A binder at this site has to cover a mixed surface, where helices carrying acidic, basic and small nonpolar side chains lie beside strands that offer both hydrophobic patches and backbone hydrogen-bonding groups. Covering a polar group costs it its water, so the binder must supply a partner in return. The target is a DUF5615 domain-containing protein from Neopusillimonas, possibly a single domain of it, and the binder is a nanobody.

Target sequence: MPEHKLFIDECLSPKLVQHAIKAGFYHTTCVRDRGLSGISDAKLAQLLAKENYILITHNSIDFRGHPPGSGGLYKHLAIHSGLICLNSELTISRAIMTELFSAALNKLIELPDLINHAMEVTLKADHTIEIMIYELSSHSDF

Starting nanobody: QVQLVESGGGLVQAEGSLRLSCLVSGDVLSYYSMGWYRQAPGKQREFVARITFEDDTFYADSVRGRFTISKDNSKKTLYLQMGSLQPEDTAVYYCRLNNYRGYWGQGTQVTVSS

Backbone model:
Amino acid sequence: MPEHKLFIDECLSPKLVQHAIKAGFYHTTCVRDRGLSGISDAKLAQLLAKENYILITHNSIDFRGHPPGSGGLYKHLAIHSGLICLNSELTISRAIMTELFSAALNKLIELPDLINHAMEVTLKADHTIEIMIYELSSHSDF
Amino acid sequence: QVQLVESGGGLVQAEGSLRLSCLVSGDVLSYYSMGWYRQAPGKQREFVARITFEDDTFYADSVRGRFTISKDNSKKTLYLQMGSLQPEDTAVYYCRLNNYRGYWGQGTQVTVSS
């Protein structure tokens, strides 16, 4: 089992920690469990890069810009362990976010790491799930 | 590799009922969302229903209230209970594993006569 360290952002349900641990991601944690409630996105990005956590969030614009990859906090990091963005073209709900989270984990199992990359997991209007992975770091401008 | 085998299609009279089954290889129903799609001759494949691994369900507007998606994890089977069938429900019905690779079954024909 890959040793991916996952950090669940405050915008997502803490129940996803238990889901990830059950799926074999034993180092999964979240904002609440780390006592980081109210931490700024900038401080969170720096902390997670330093501690080698993959950030999982629904609230992605501040971390990777709009359009995806055009900016955001992760574009200013020289090295980070990865960013996973959960997106929906349909109504957003806890059930849909859980579904997209599971799809992200299933893809992540196939990867050795997500270093300096972002993964976009999107529920499309036709009810299919699309995954796109791209480089995102201070070195990705070229 | 995941294999998906649909069954239960056939000819049915309008207003009738039919239950489709999709036998799934492996223990995927506990971890992945699954869905039903259909394709009528000369038309694009369209979404019918989806069930998440936590049993949340979603339906196309055209089938809401008439069709019910369900699953049985112990039998590794996805179901579609179709009621109040109409001629416009005539199509090949496909089950789909809703992961990023998107595995499809081979389909089962449903024909609704007037």

Every structure here, and every rise, fall or lack of change in binding, is a computational estimate. Numbering runs sequentially along each chain, with no antibody scheme, and residues belong to the nanobody unless marked as the target's. Each round modifies the template, meaning the best design so far, and is judged against it.

Ser33 to Arg is a large predicted loss for binding. In CDR1, Ser33 sits against the target's helical Glu99 and hydrogen-bonds to it, whereas the variant cannot be placed reliably on the target. Arginine complements glutamate in charge, but it is probably too long for this spot, and Arg50 already pairs with that carboxylate.

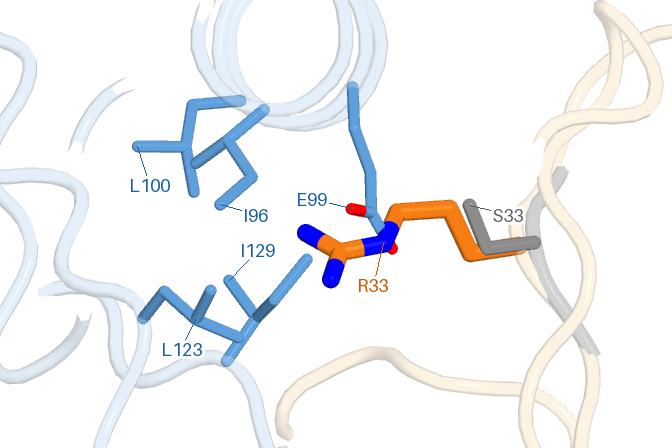
Ser33 to Arg, overlaid on the template's pose near target Ile96, Glu99 and Leu100, with the old side chain gray, the new one orange and target residues blue. These views use one predicted model apiece and draw its polar contacts as dashes; the description keeps to bonds found in a majority of the models.

For the binder in complex with the target, Ser33 to His with Phe53 to Leu is predicted to reduce affinity sharply. A ring replaces the serine beside target Glu99, and CDR2 gives up the aromatic group lying against target His19 and Ser102. No dependable complex emerges, and either replacement could be responsible.

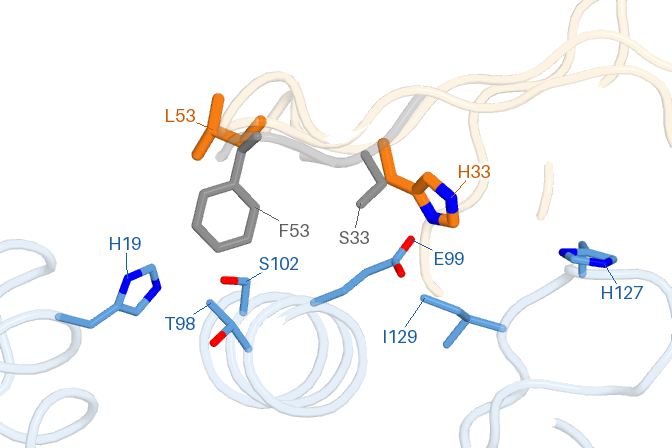
Ser33 to His and Phe53 to Leu, with target His19, Glu99 and Ser102.

Tyr31 to Gln: no appreciable change in predicted binding. This CDR1 tyrosine hydrogen-bonds to target Ser102 through its backbone, while the glutamine only grazes target Ser102 and Asn106. The ring apparently contributes little. The starting design remains the template.

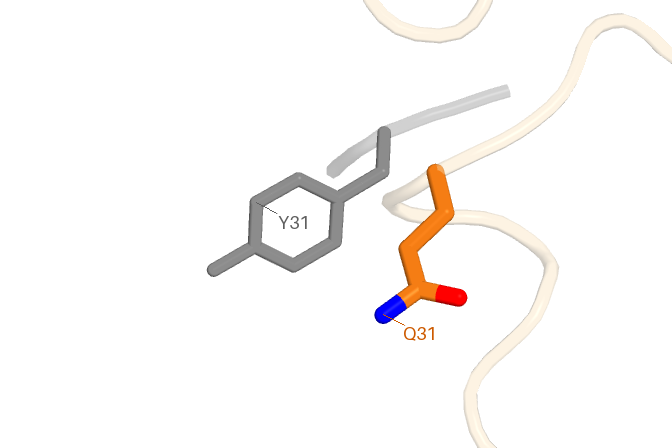
Tyr31 to Gln, with no target residue close enough to be drawn.

Ser33 to Asn, Asp56 to Leu and Tyr100 to Phe together are a major loss for modelled binding. Besides altering the partner of target Glu99, they put a hydrophobic group where CDR2 meets target Ala95. They also remove the hydroxyl from CDR3's Tyr100, which hydrogen-bonds to target Glu110 and rests against target Lys107, Glu110 and Ile131. The binding geometry becomes uncertain, and the effects cannot be separated.

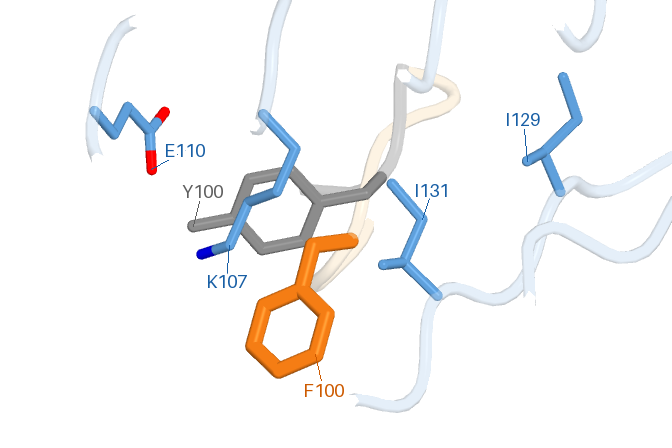
Tyr100 to Phe, with target Lys107, Glu110 and Ile131.

The variant combining Ser33 to Asn, Phe58 to Ser and Asn99 to Gln is expected to have much lower affinity. In the template, Phe58 of CDR2 covers target Ile96, and Asn99 of CDR3 merely brushes target Ile129. The variant finds no convincing placement. Losing hydrophobic cover and crowding position 33 are both plausible causes.

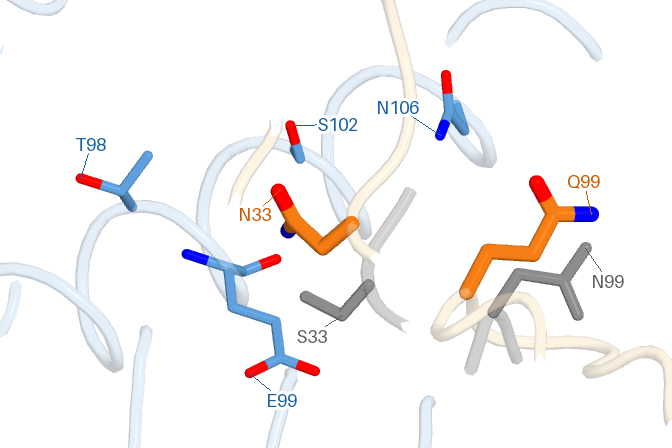
Ser33 to Asn and Asn99 to Gln, with target Glu99, Ser102 and Asn106.

Asn98 to Leu with Arg101 to Glu, both in CDR3: a better binder by prediction. Asn98 lies along target Thr128 and Ile129 and hydrogen-bonds to the backbone of target His127 and Ile129, a strand that leucine only skims. Neither residue at 101 keeps a steady contact. Tyr37 also loses its bond to target His127, and Ser33 and Tyr100 fit less closely, so the contacts do not explain the gain. This variant becomes the template.

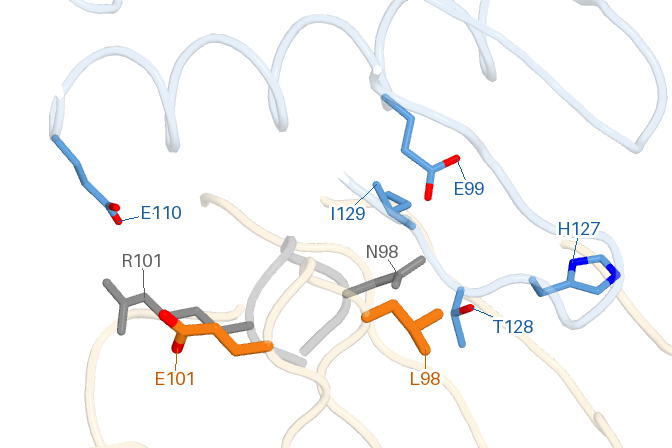
Asn98 to Leu and Arg101 to Glu, with target Glu110, His127, Thr128 and Ile129.

Leu98 to Arg is a heavy loss for predicted binding. The leucine's light contact with the target strand gives way to a complex that cannot be modelled with confidence. A long, charged side chain may be hard to accommodate against this stretch of backbone.

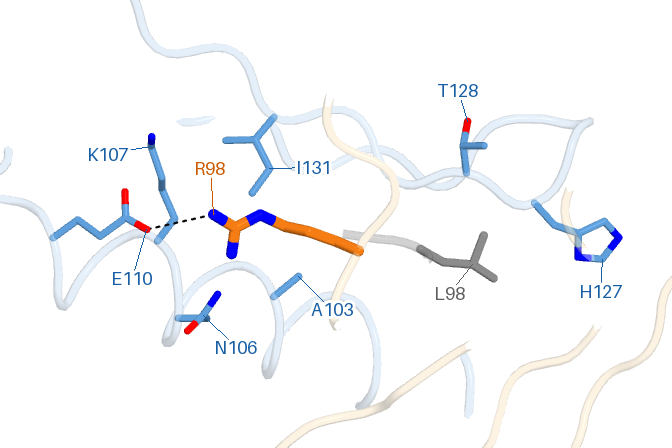
Leu98 to Arg, with target His127, Thr128 and nearby helix residues Asn106 and Lys107.

In complex with the target, the variant carrying Phe53 to Gln, Leu98 to Asn and Asn99 to Asp is predicted to gain affinity. Where phenylalanine leans on target His19 and Ser102, glutamine lies against target Glu99 and Ser102 and hydrogen-bonds to the Glu99 backbone. Ser33 closes in on that glutamate again, and Glu54 reaches target His19. Positions 98 and 99 touch the strand only lightly, before and after. The new bond is an attractive explanation, though this round cannot isolate it. All three replacements enter the template.

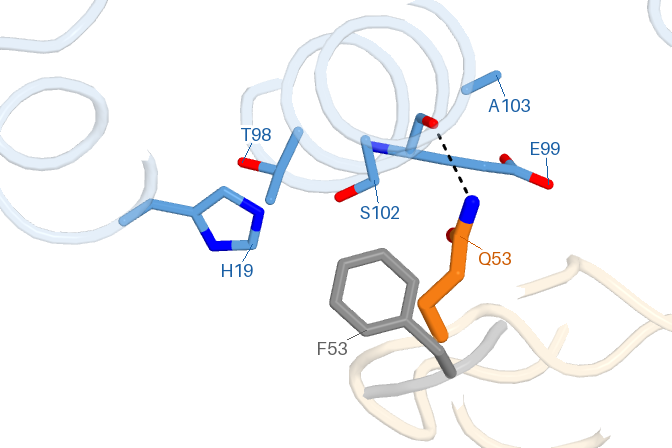
Phe53 to Gln, with target His19, Glu99 and Ser102.

Phe58 to Tyr: about the same computed binding. Firm contact with target Ile96 becomes a glancing one with target Ala95, Ile96 and Glu99, while Glu54 and Asp56 slip away from target His19 and Ala95. The added hydroxyl seems tolerated without offering any benefit, and the template keeps Phe58.

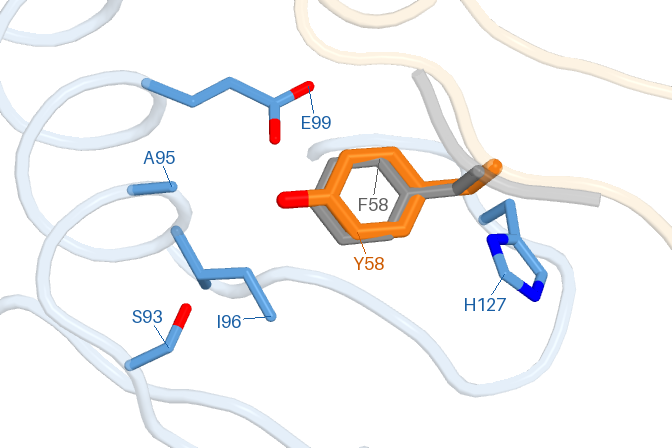
Phe58 to Tyr, with target Ala95, Ile96 and Glu99.

Ser33 to Asn with Gln53 to Tyr is a large loss for binding in the model. Asn33 still touches target Glu99 but now bonds to its backbone. Tyr53 leaves that residue, hydrogen-bonds to target His19 and lies against target His19, Thr98 and Ser102. In the framework, Tyr37 gains contact with target Thr128 but loses its bond to the backbone of target Asp126. The new contacts apparently fail to make up for those displaced, though neither replacement can be singled out.

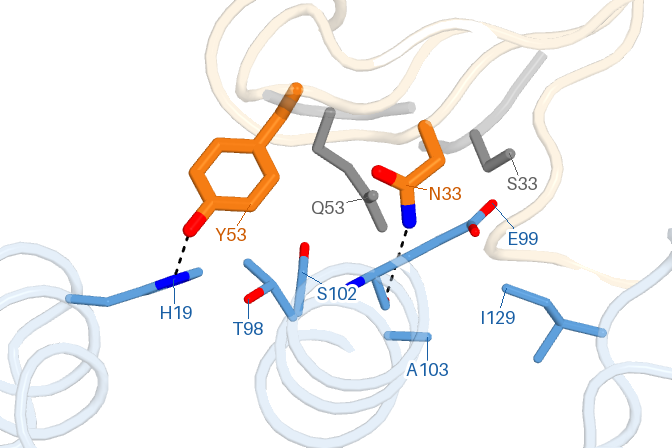
Gln53 to Tyr and Ser33 to Asn, with target His19, Thr98, Glu99 and Ser102.

For the complex, Arg96 to Ser with Asp99 to Pro is a strongly affinity-reducing change by prediction. In the template's CDR3, Arg96 rests on target Thr128 and Asp99 just reaches target Ile129. The variant has no trustworthy docked arrangement. Serine may be too short to keep the threonine contact, or proline may distort the loop.

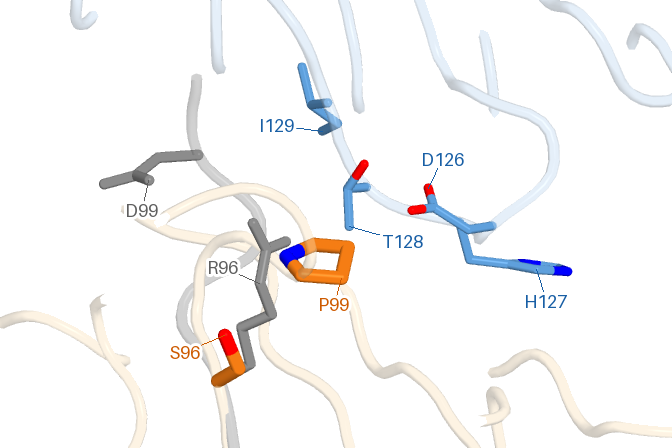
Asp99 to Pro and Arg96 to Ser, overlaid on the template's pose near target His127, Thr128 and Ile129.

Arg50 to His: a far worse predicted binder. This CDR2 arginine spans helix and strand, forming a salt bridge with target Glu99, touching target Leu123 and hydrogen-bonding to target His127. With histidine, no reliable binding mode is found. Shorter and mostly neutral, it probably cannot serve both sides.

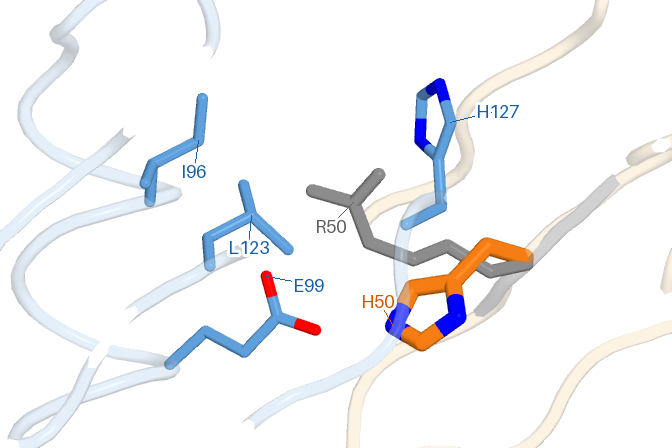
Arg50 to His, overlaid on the template's pose near target Glu99, Leu123 and His127.

Gln53 to Phe is a predicted loss for binding. The ring returns to target His19 and Ser102, giving up the bond to the target's Glu99 backbone, and Glu54 loses contact with target His19. Asn98 regains a bond to target His127, evidently too little to compensate. This single reversal supports a real contribution from Gln53 to the earlier computed gain.

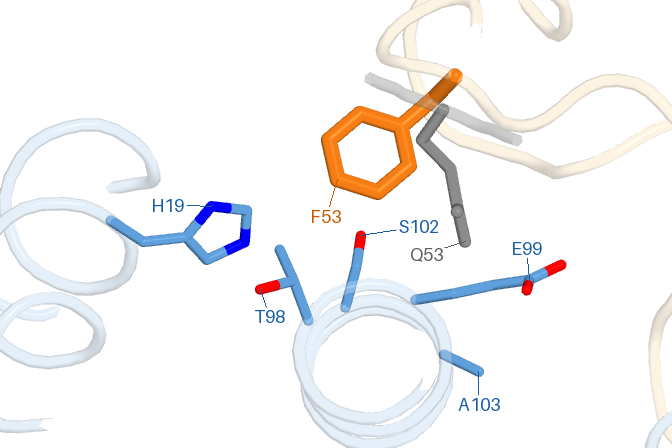
Gln53 to Phe, with target His19, Glu99 and Ser102.

With the target bound, Arg50 to Leu is modelled as greatly reducing affinity. Leucine might suit target Leu123, but it can form neither the salt bridge to target Glu99 nor the hydrogen bond to target His127, and the binder's position becomes uncertain. Together with the histidine result, this suggests a need for arginine's reach and charge.

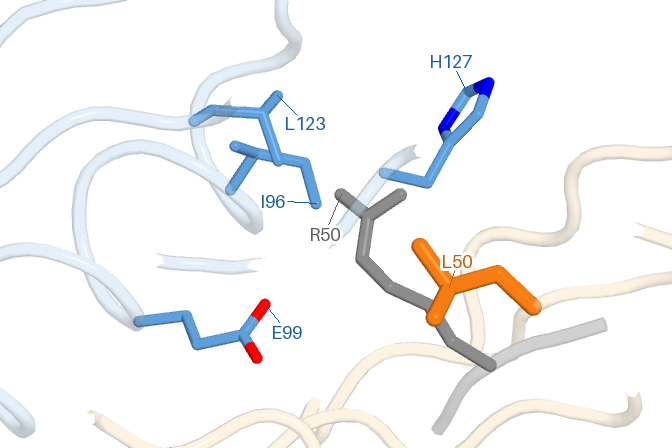
Arg50 to Leu, with target Glu99, Leu123 and His127.

Tyr32 to Phe, Ser33 to Thr and Phe58 to Pro: a much worse binder, as computed. In CDR1, Phe32 sits more firmly against target Asn106 than the tyrosine does, and Thr33 preserves the bond to target Glu99. Pro58, however, leaves target Ile96. Gln53 loses its hold on target Glu99 and Tyr37 its bond to target Asp126, although Tyr37 and Asn98 gain other strand contacts. Proline in place of a ring is a plausible culprit, but it is not tested alone.

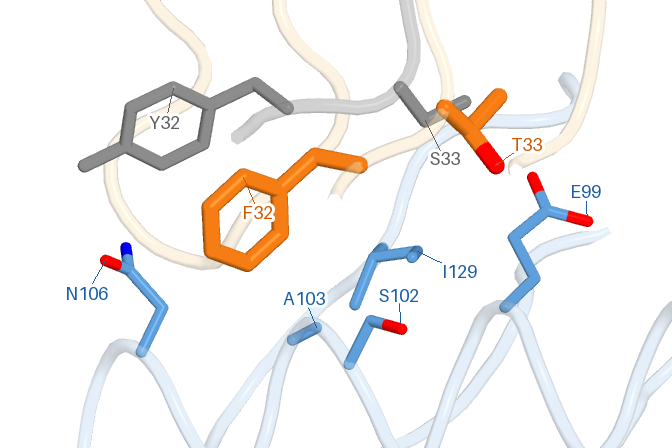
Ser33 to Thr and Tyr32 to Phe, with target Glu99 and Asn106.

Gln53 to Thr is an expected loss for binding. Threonine makes only faint contact with target Ser102 and misses the target's Glu99 backbone. The design falls behind even though Arg50 draws closer to that glutamate and Asn98 bonds to the target strand. Polarity alone seems insufficient at 53, where glutamine's length probably matters too.

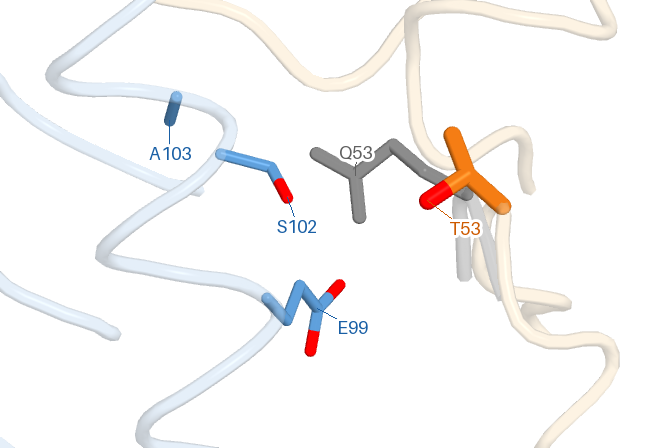
Gln53 to Thr, with target Glu99, Ser102 and Ala103.

For the bound nanobody, Thr52 to Ala is predicted to be affinity-neutral. Both side chains at this CDR2 position sit against target Glu99, suggesting that the threonine hydroxyl is dispensable. The template retains Thr52.

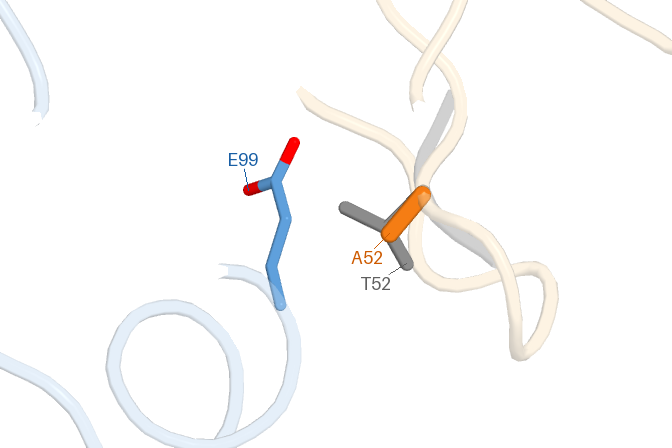
Thr52 to Ala, with target Glu99.

Glu101 to Arg: a better binder in the prediction. The glutamate has no lasting contact, whereas arginine forms a salt bridge with target Glu110. Asn98 bonds to the backbone of target His127 and settles against target Ile129, and Arg50 fits closer to target Glu99, while Glu54 leaves target His19. Opposite charges probably help anchor CDR3. The same arginine has no steady contact in the starting design, so its value appears to depend on context. This replacement is kept.

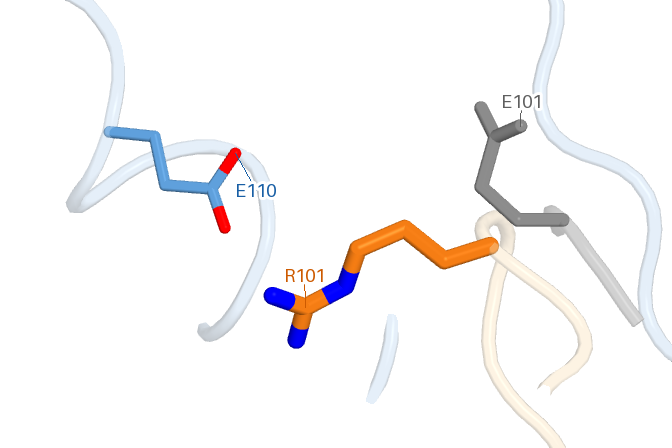
Glu101 to Arg, with target Glu110.

The resulting design is the best overall, with a confidently modelled interface and far better predicted binding than the start. Positions 98 and 101 have returned to their original residues, leaving Phe53 to Gln and Asn99 to Asp as the only net replacements.

Final nanobody: QVQLVESGGGLVQAEGSLRLSCLVSGDVLSYYSMGWYRQAPGKQREFVARITQEDDTFYADSVRGRFTISKDNSKKTLYLQMGSLQPEDTAVYYCRLNDYRGYWGQGTQVTVSS

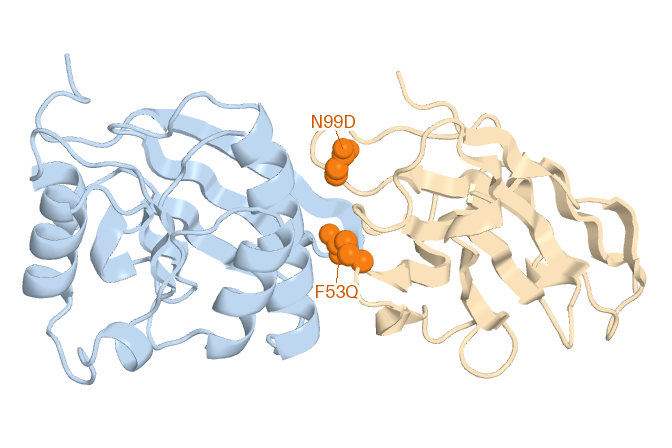
The whole final complex, with the target pale blue, the binder pale orange and side chains that differ from the start as orange spheres.

The predictions favor a binder organized around target Glu99: a long cation at 50 that also reaches target His127, a small serine at 33, and glutamine at 53 to bond with the helix backbone. An aromatic ring at 58 suits target Ile96. The favored design meets target Glu110 with Tyr100 and Arg101, and holds the target's 126–129 stretch with Tyr37, Phe47, Arg96 and Asn98, although most of these are not tested individually. Positions 31 and 52 each tolerate the substitute tried, and leucine at 98 appears in an improved design.

The predictions argue against replacing Arg50, placing arginine at 33 or 98, trading Gln53 for a ring or a short polar group, and leaving an acid at 101 in the final context. Every variant that enlarges Ser33 or introduces proline also fares badly, though most carry other replacements that could share the blame.